User: How does this nanobody sit on its target, an HTH crp-type domain-containing protein from an unclassified Synechococcus?

Target: MSIQVIDGFIRLSAHHGDQIPETTLALMSPMEGGGFLHPKTCNLQLEALSETTLTIQYGQELISQQDDFLTEWLMALHVVRHPVKAEERLFNLLKLLVYRLGRRTREGCTLSFLLSHSRLAEIIGTTRSTVSRSMGKLRENGFISIEESKGLLTIKD

Starting design: EVQLLESGGGLVQPGGSLRLSCAASGRPLSDLFNAWFRQAPGKERELVSEITERGRTDYADSVKGRFTISRDNSKNTLYLQMNSLKPEDTAVYYCNAFDVFAFGPASYWGQGTLVTVSS

A model of the two together, with the target as the first chain:
Amino acid sequence: MSIQVIDGFIRLSAHHGDQIPETTLALMSPMEGGGFLHPKTCNLQLEALSETTLTIQYGQELISQQDDFLTEWLMALHVVRHPVKAEERLFNLLKLLVYRLGRRTREGCTLSFLLSHSRLAEIIGTTRSTVSRSMGKLRENGFISIEESKGLLTIKD
Amino acid sequence: EVQLLESGGGLVQPGGSLRLSCAASGRPLSDLFNAWFRQAPGKERELVSEITERGRTDYADSVKGRFTISRDNSKNTLYLQMNSLKPEDTAVYYCNAFDVFAFGPASYWGQGTLVTVSS
Repeated sequence: MSIQVIDGFIRLSAHHGDQIPETTLALMSPMEGGGFLHPKTCNLQLEALSETTLTIQYGQELISQQDDFLTEWLMALHVVRHPVKAEERLFNLLKLLVYRLGRRTREGCTLSFLLSHSRLAEIIGTTRSTVSRSMGKLRENGFISIEESKGLLTIKD
Repeated sequence: EVQLLESGGGLVQPGGSLRLSCAASGRPLSDLFNAWFRQAPGKERELVSEITERGRTDYADSVKGRFTISRDNSKNTLYLQMNSLKPEDTAVYYCNAFDVFAFGPASYWGQGTLVTVSS
């Protein structure tokens, strides 16, 4: 299976049935994507995070043998979840997102989409209210800025 | 600690070419966001080009098709090839490396190299 984003952003997730909450595996952009081996233990889903154009190709000959973006994302998300404190997990997740999917700007690195606080909570294993509080602290301390009307999040340098 | 040293700036006539270099020490550039910024007199610093750790490139619209960013990982050096230069390209050009995962200051800047495009 191969996924190429032409424009926009996509979330790849997995679930194990209708009653088990889905789990984010990776996020994709025109800068990230390609072939991967479908995990045998789950069903995969795609969610557009913005207006998105993509191609999907089926077949194992389309899999890149140099890079497996899914393995890289899975390892990165594992590392992000390591800190005990949710605020640290959140900031590390935001750093990962701008690193893989963001663009350099004058103020720092900027992500061109926003994940809901519920989605961020799912990814780092905490509650929506904890994410909301932690986002507030990161903004107050000057580590991030958010332009909600434009859908932009910046990790300030 | 990452240190960046730019070179290659100078005076050039419109339509001319220059190649900027940015030698890095302390850490591999391939572990960081790499970018060229510029600042013209009386204007804010602006992004010119960026290159990801995988080698994907992007450019400001004003320089697309004329400028090429590249990185030589074996020399730990970032380049900006500037062709078809215009007077509007006159600026101090800065090399930037950004460490998203740093615990302290995340951004490293060179001191800049002046490019003047004038007849």

Advisor: Its CDR3 lies against the target's helical Lys95 and Tyr99 and reaches Arg104 and Asp157. Binder Phe33 also meets Tyr99, while CDR2 forms salt bridges with target Glu32, Glu72 and Arg103. Numbering is sequential along each chain. All structures and binding effects here come from computational prediction, not laboratory tests.

User: Does the first trial, p.Phe101Leu, hold the target more tightly?

Advisor: The prediction says yes, making it the best design so far. In CDR3, leucine keeps phenylalanine's contacts with target Lys95 and Tyr99 but gives up Leu96. A smaller aliphatic side chain may fit this helix surface better.

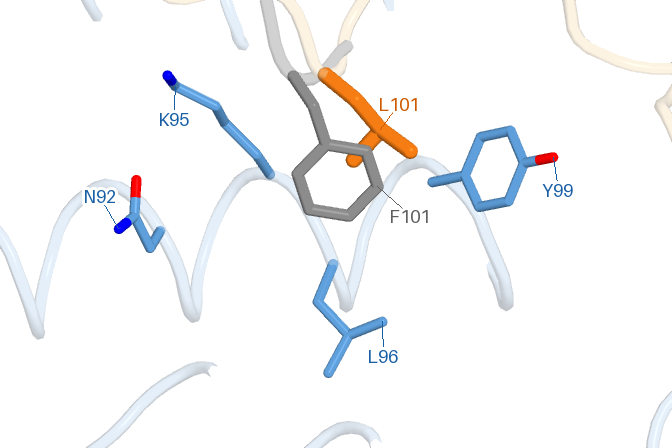
Substitution p.Phe101Leu, old side chain gray and new orange, with target Lys95, Leu96 and Tyr99 in blue. In every panel, a dashed line is a polar contact in that particular model; only those that persist from model to model count as bonds in the text.

User: Where does p.Glu53Val + p.Pro105Leu stand against that design?

Advisor: About level in predicted binding, so neither is kept. Binder position 53 still touches target Tyr99, and position 105 adds Lys95 to its contacts with Phe91 and Ile155. Gains may offset losses, including binder Ser107's hydrogen bond to target Arg104.

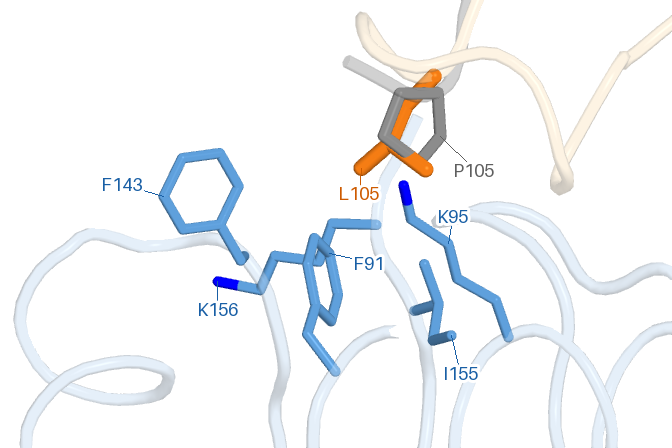
Substitution p.Pro105Leu with target Phe91, Lys95 and Ile155.

User: Is it true, as my colleague thinks, that p.Phe33Tyr binds more poorly?

Advisor: Yes, predicted binding is far weaker. Phe33 in CDR1 nestles among target Val98, Tyr99, Gly102, Arg103, Arg104 and Cys109. The variant cannot be placed reliably, perhaps because this enclosed site has no room for a hydroxyl.

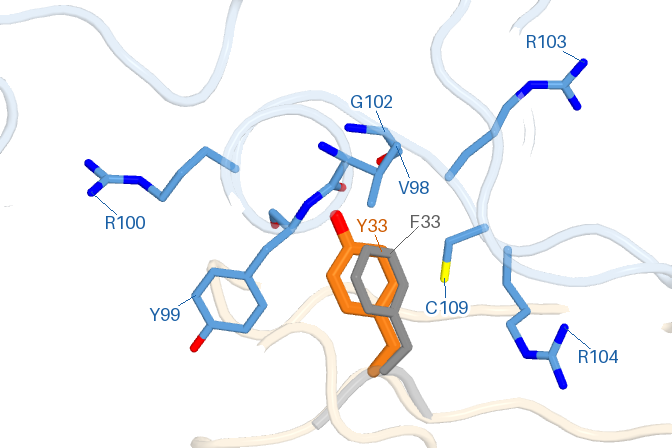
Substitution p.Phe33Tyr, overlaid on the earlier pose, with target Val98, Tyr99 and Arg104.

User: Does p.Leu101Tyr tighten the grip?

Advisor: No, the modelled grip loosens. Tyrosine keeps target Tyr99 but trades Lys95 for Leu96, and binder Ser107 loses its bond to target Arg104. Both aromatic residues trail leucine here, suggesting that rings fit less well.

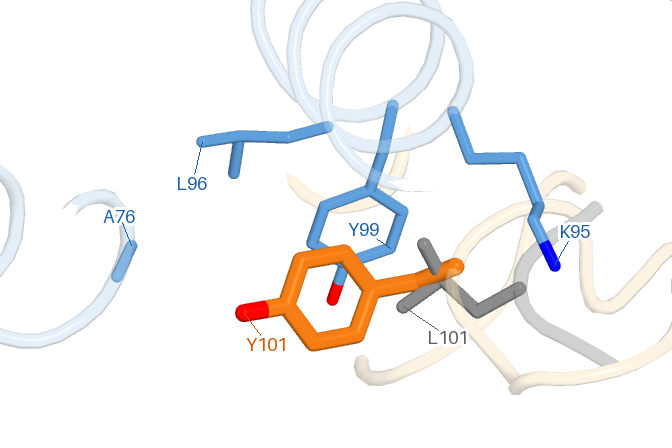
Substitution p.Leu101Tyr with target Lys95, Leu96 and Tyr99.

User: How does p.Asn96Trp + p.Ser107Trp compare with the best design so far?

Advisor: It is predicted to fall far behind. Both original CDR3 residues hydrogen-bond to target Arg104, and Ser107 also to Asp157. No dependable pose emerges; tryptophans probably crowd this polar site, though their effects cannot be separated.

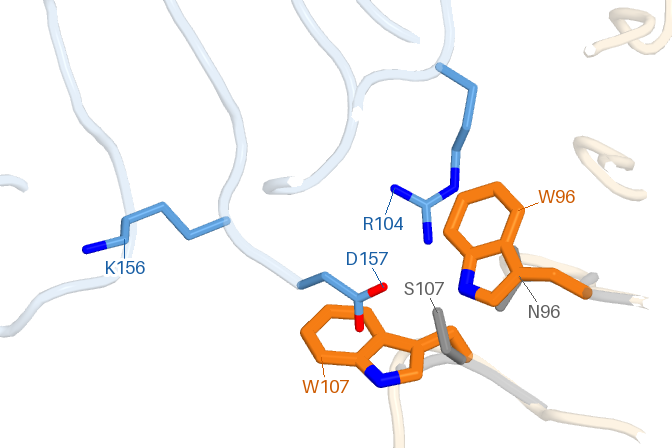
Substitutions p.Asn96Trp + p.Ser107Trp, overlaid on the earlier pose, with target Arg104 and Asp157.

User: Is p.Phe33Tyr + p.Ser107Ile a poorer binder?

Advisor: Yes, far poorer in the prediction, with no trustworthy placement. Isoleucine cannot make serine's side-chain bonds to target Arg104 and Asp157, but p.Phe33Tyr alone already causes a large drop, so isoleucine's share is unknown.

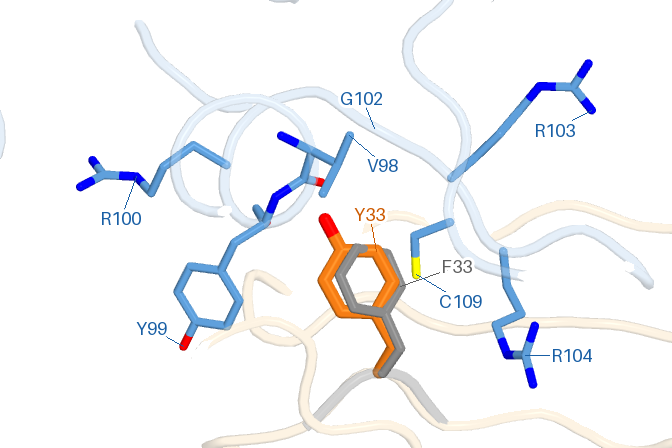
Substitution p.Phe33Tyr, overlaid on the earlier pose, with target Tyr99, Arg104 and Cys109.

User: Does p.Thr52His + p.Ser107Lys hold on more tightly?

Advisor: No, its computed hold weakens. In CDR2, Thr52 only grazes target Gly102, whereas histidine meets Met31 and bonds to the backbone of Tyr99 and Arg100. Binder Lys107 rests against target Asp157 without either of serine's hydrogen bonds. That loss, or a positive charge near target Arg104, may outweigh the new contacts.

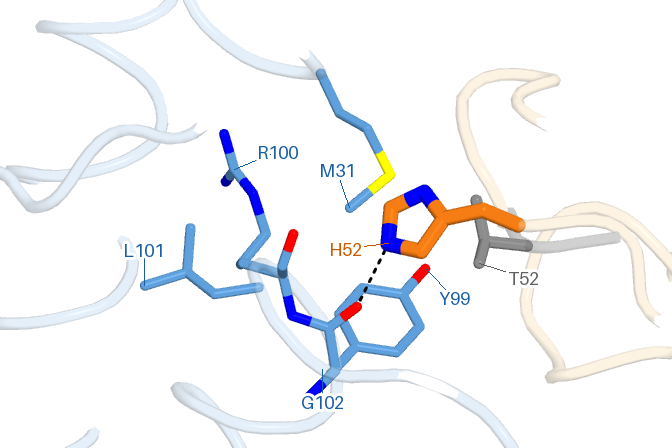
Substitution p.Thr52His with target Met31, Tyr99 and Arg100.

User: Where does p.Ala35Leu + p.Ser107Tyr stand?

Advisor: Far behind, by prediction. Binder Ala35 lightly touches target Arg104, to which Ser107 bonds. Enlarging both may overfill the space around that arginine, but the variant's pose is too uncertain to tell.

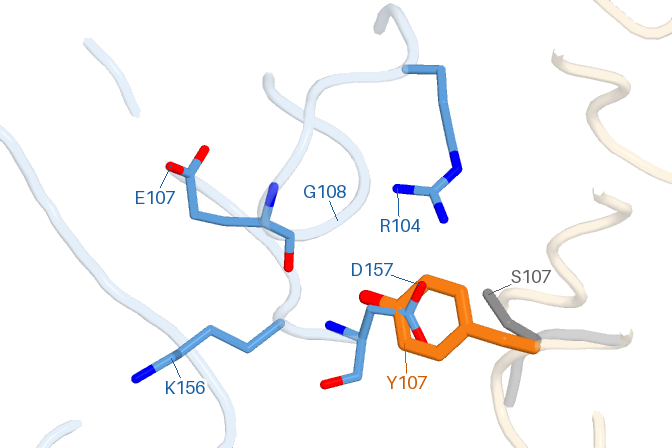
Substitution p.Ser107Tyr, overlaid on the earlier pose, with target Arg104 and Asp157.

User: Is my colleague right that p.Glu53Trp binds more poorly?

Advisor: No, it is predicted to bind more strongly, and joins Leu101 in the best design so far. Glutamate at this CDR2 position simply leans on target Tyr99. Tryptophan keeps that contact, hydrogen-bonds to Tyr99's backbone and also lies against Arg100. Its broad ring and NH donor plausibly suit this helix end.

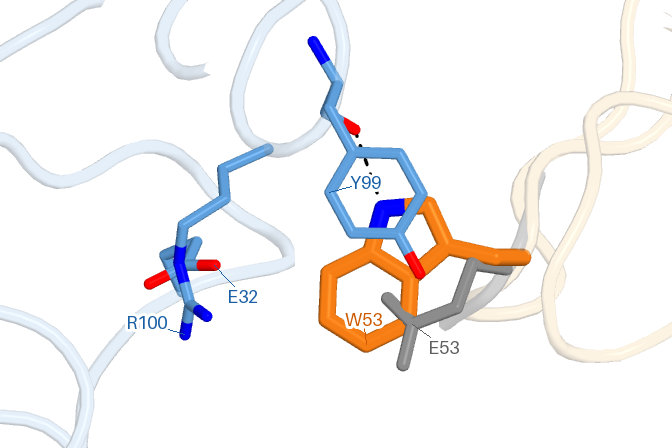
Substitution p.Glu53Trp with target Glu32, Tyr99 and Arg100.

User: Does p.Arg56Gly + p.Ala102Leu strengthen that design's hold?

Advisor: No, the expected hold is far weaker. Binder Arg56 contacts target Met31 and the Gly102 backbone, while binder Ala102's backbone bonds to target Lys95. The variant has no reliable pose. Glycine may remove support, or leucine may crowd the helix.

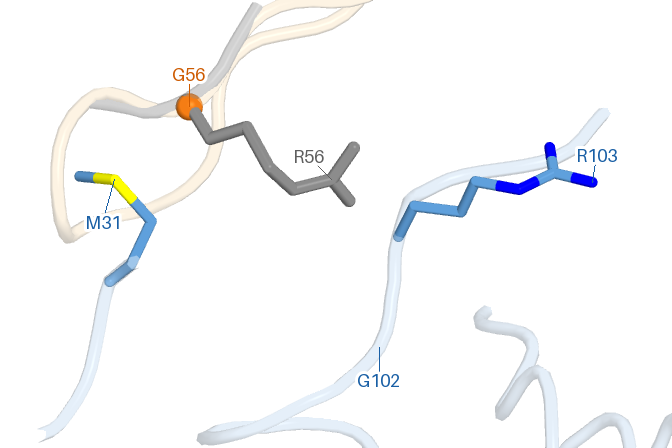
Substitution p.Arg56Gly, overlaid on the earlier pose, with target Met31 and Gly102.

User: Where does p.Ser107Tyr alone rank?

Advisor: Far behind in modelled binding. Serine's hydrogen bonds to target Arg104 and Asp157 give way to ring contacts with Arg104 and Cys109. The nanobody shifts, and its Phe33 loses target Arg103 and Cys109. Bulk at this one position seems enough to disturb the wider interface.

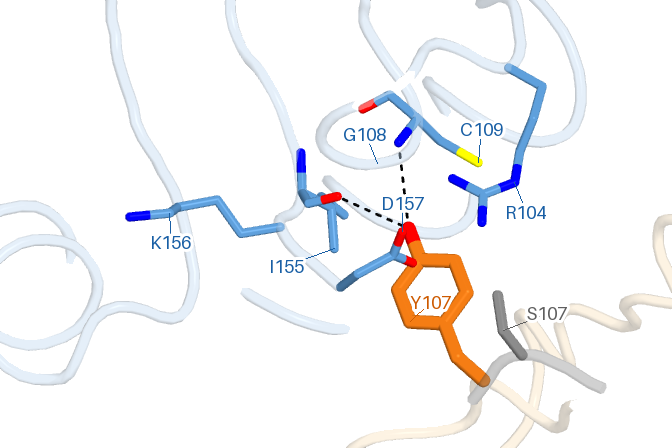
Substitution p.Ser107Tyr with target Arg104, Cys109 and Asp157.

User: Is it true that p.Leu101Phe + p.Phe103Leu binds less well?

Advisor: Yes, according to the prediction. Binder Phe101 regains target Leu96, while position 103 loses its backbone bond to target Lys95. Reversing the first trial probably contributes, but the effect of Leu103 is not isolated.

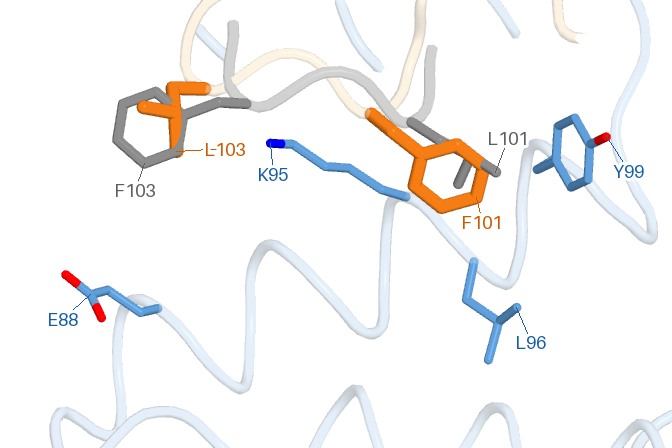
Substitutions p.Leu101Phe + p.Phe103Leu with target Lys95, Leu96 and Tyr99.

User: Does p.Val100Ile grip more firmly?

Advisor: No, the predicted grip loosens. Either CDR3 side chain touches target Val98, Tyr99, Cys109 and Ile155, so those contacts do not explain it. Binder Ser107 loses its bond to target Arg104, possibly because the extra carbon nudges the loop.

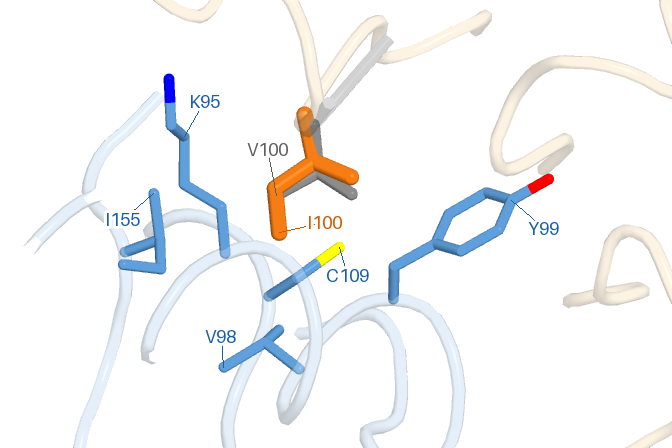
Substitution p.Val100Ile with target Val98, Tyr99, Cys109 and Ile155.

User: Where does p.Arg54Tyr stand relative to the best design so far?

Advisor: About level in computed binding, so arginine stays. Tyrosine gives up this CDR2 residue's salt bridges with target Glu32 and Glu72, keeps Met31 and bonds to the Gly102 backbone. That bond, and relief from repulsion near target Arg100, may compensate.

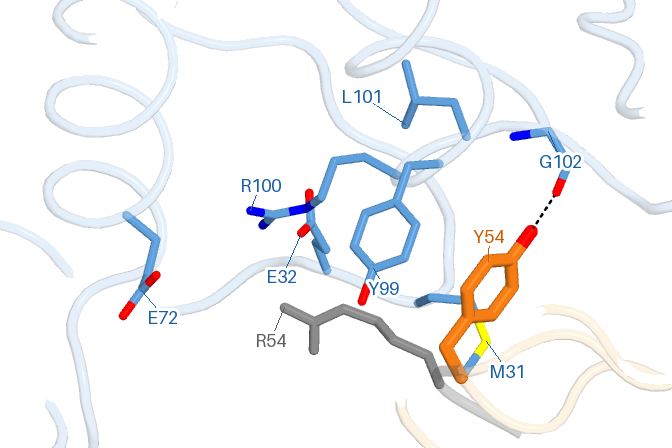
Substitution p.Arg54Tyr with target Met31, Glu32, Glu72 and Gly102.

User: Does p.Leu101Tyr + p.Ser107Gly bind more poorly, as my colleague suspects?

Advisor: Yes, the predicted loss is large. Binder Tyr101 retains target Lys95 and Tyr99, but glycine forfeits serine's bonds to target Arg104 and Asp157. Binder Trp53 also loses its bond to the target backbone. Tyr101 alone brings a smaller setback in an earlier design, so removing serine's hydroxyl probably adds to the cost.

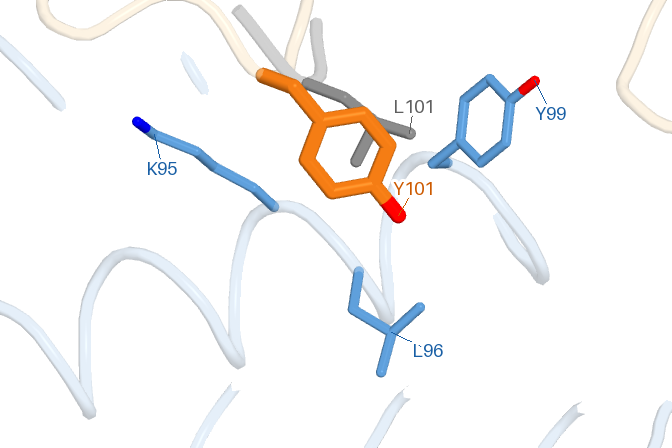
Substitution p.Leu101Tyr with target Lys95, Leu96 and Tyr99.

User: Does p.Arg56Trp + p.Phe103Pro hold the target more tightly?

Advisor: The prediction says yes, and both enter the best design so far. Binder Trp56 loses arginine's bond to target Gly102 but covers Pro30 as well as Met31, a nonpolar patch likely to suit its ring. Binder Pro103 loses phenylalanine's backbone bond to target Lys95 and only brushes the surface. Meanwhile, target Arg103 gains a salt bridge, a packing contact and a backbone hydrogen bond from binder Glu50, Thr52 and Thr57, respectively. CDR2 may be better seated, though neither substitution can take sole credit.

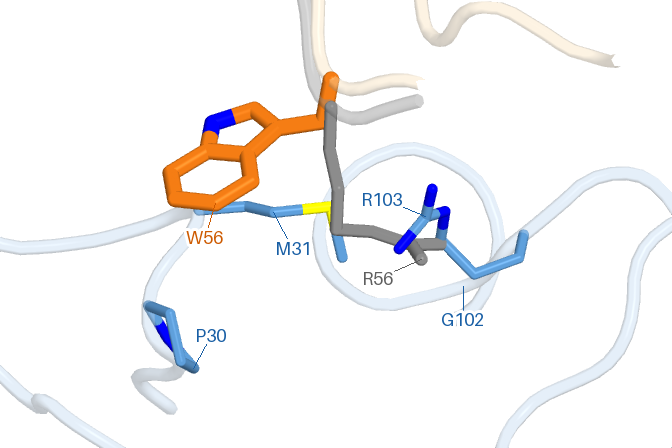
Substitution p.Arg56Trp with target Pro30, Met31 and Arg103.

User: How does p.Ala106Thr rank against that design?

Advisor: Roughly level in predicted binding, and it is not kept. Neither residue at this CDR3 position touches the target consistently. A new backbone bond from binder Asp31 to target Tyr99 brings no evident benefit.

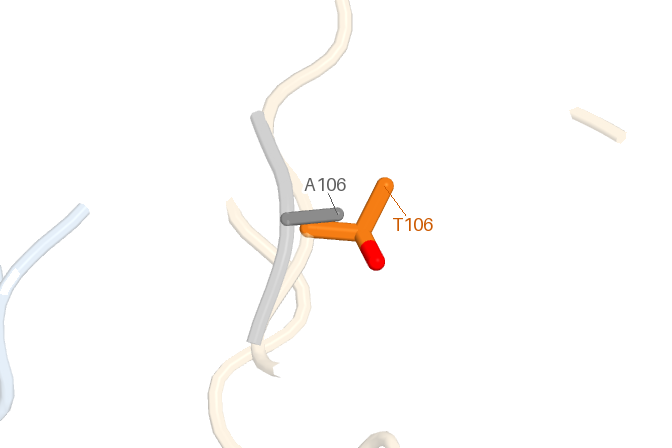
Substitution p.Ala106Thr, with no target residue near enough to draw.

User: Is it true that p.Gly104Ile weakens binding?

Advisor: No, modelled binding is comparable, and glycine stays. Neither residue makes lasting contact with the target, which probably explains why this part of CDR3 tolerates the extra bulk.

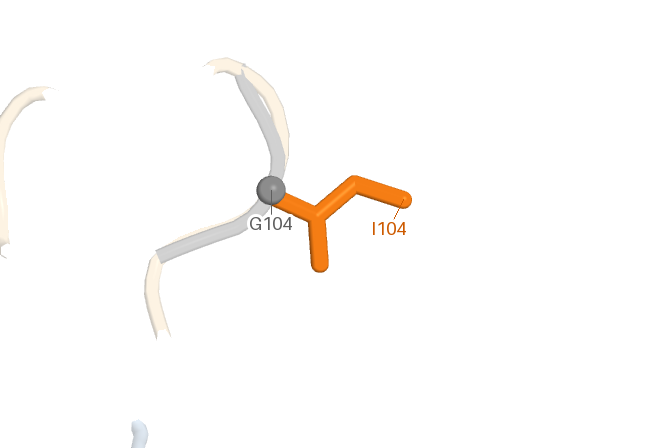
Substitution p.Gly104Ile, with no target residue close enough to show.

User: Which design is best overall?

Advisor: The one carrying p.Glu53Trp + p.Arg56Trp + p.Phe101Leu + p.Phe103Pro. It is predicted to bind far better than the start, with a confidently modelled interface.

Final design: EVQLLESGGGLVQPGGSLRLSCAASGRPLSDLFNAWFRQAPGKERELVSEITWRGWTDYADSVKGRFTISRDNSKNTLYLQMNSLKPEDTAVYYCNAFDVLAPGPASYWGQGTLVTVSS

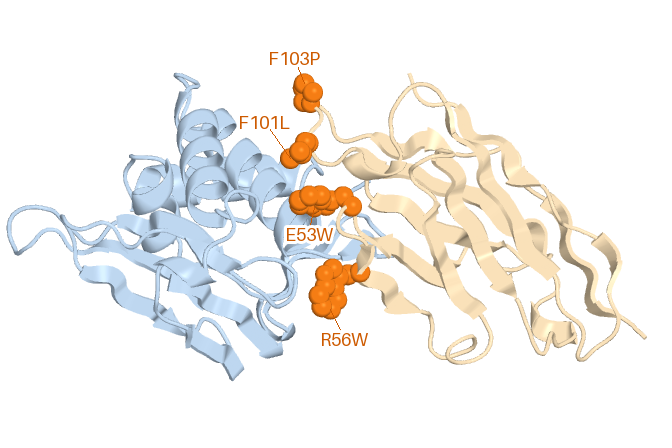
The whole final complex, target pale blue and binder pale orange, with side chains that differ from the start as orange spheres.

User: What does this target want from a binder?

Advisor: The predictions favor a closely fitted nonpolar core, with binder Phe33, Val100 and Leu101 around target Tyr99, and binder Phe98 against target Arg104 and Cys109. Beside it, they favor small polar side chains: binder Asn96 and Ser107 bond to target Arg104, with the serine also reaching Asp157.

Large rings appear welcome in CDR2, where Trp53 meets target Tyr99 and Arg100, and Trp56, tried only together with binder Pro103, covers target Pro30 and Met31. Binder Glu44, Glu50 and Arg54 pair with target Arg106, Arg103 and Glu32, respectively, although tyrosine does about as well at 54.

In the binder, the predictions argue against tyrosine at 33, isoleucine at 100, phenylalanine or tyrosine at 101, and replacing Ser107, especially with something bulky. The larger side chains tried at 104 and 106 offer no predicted gain.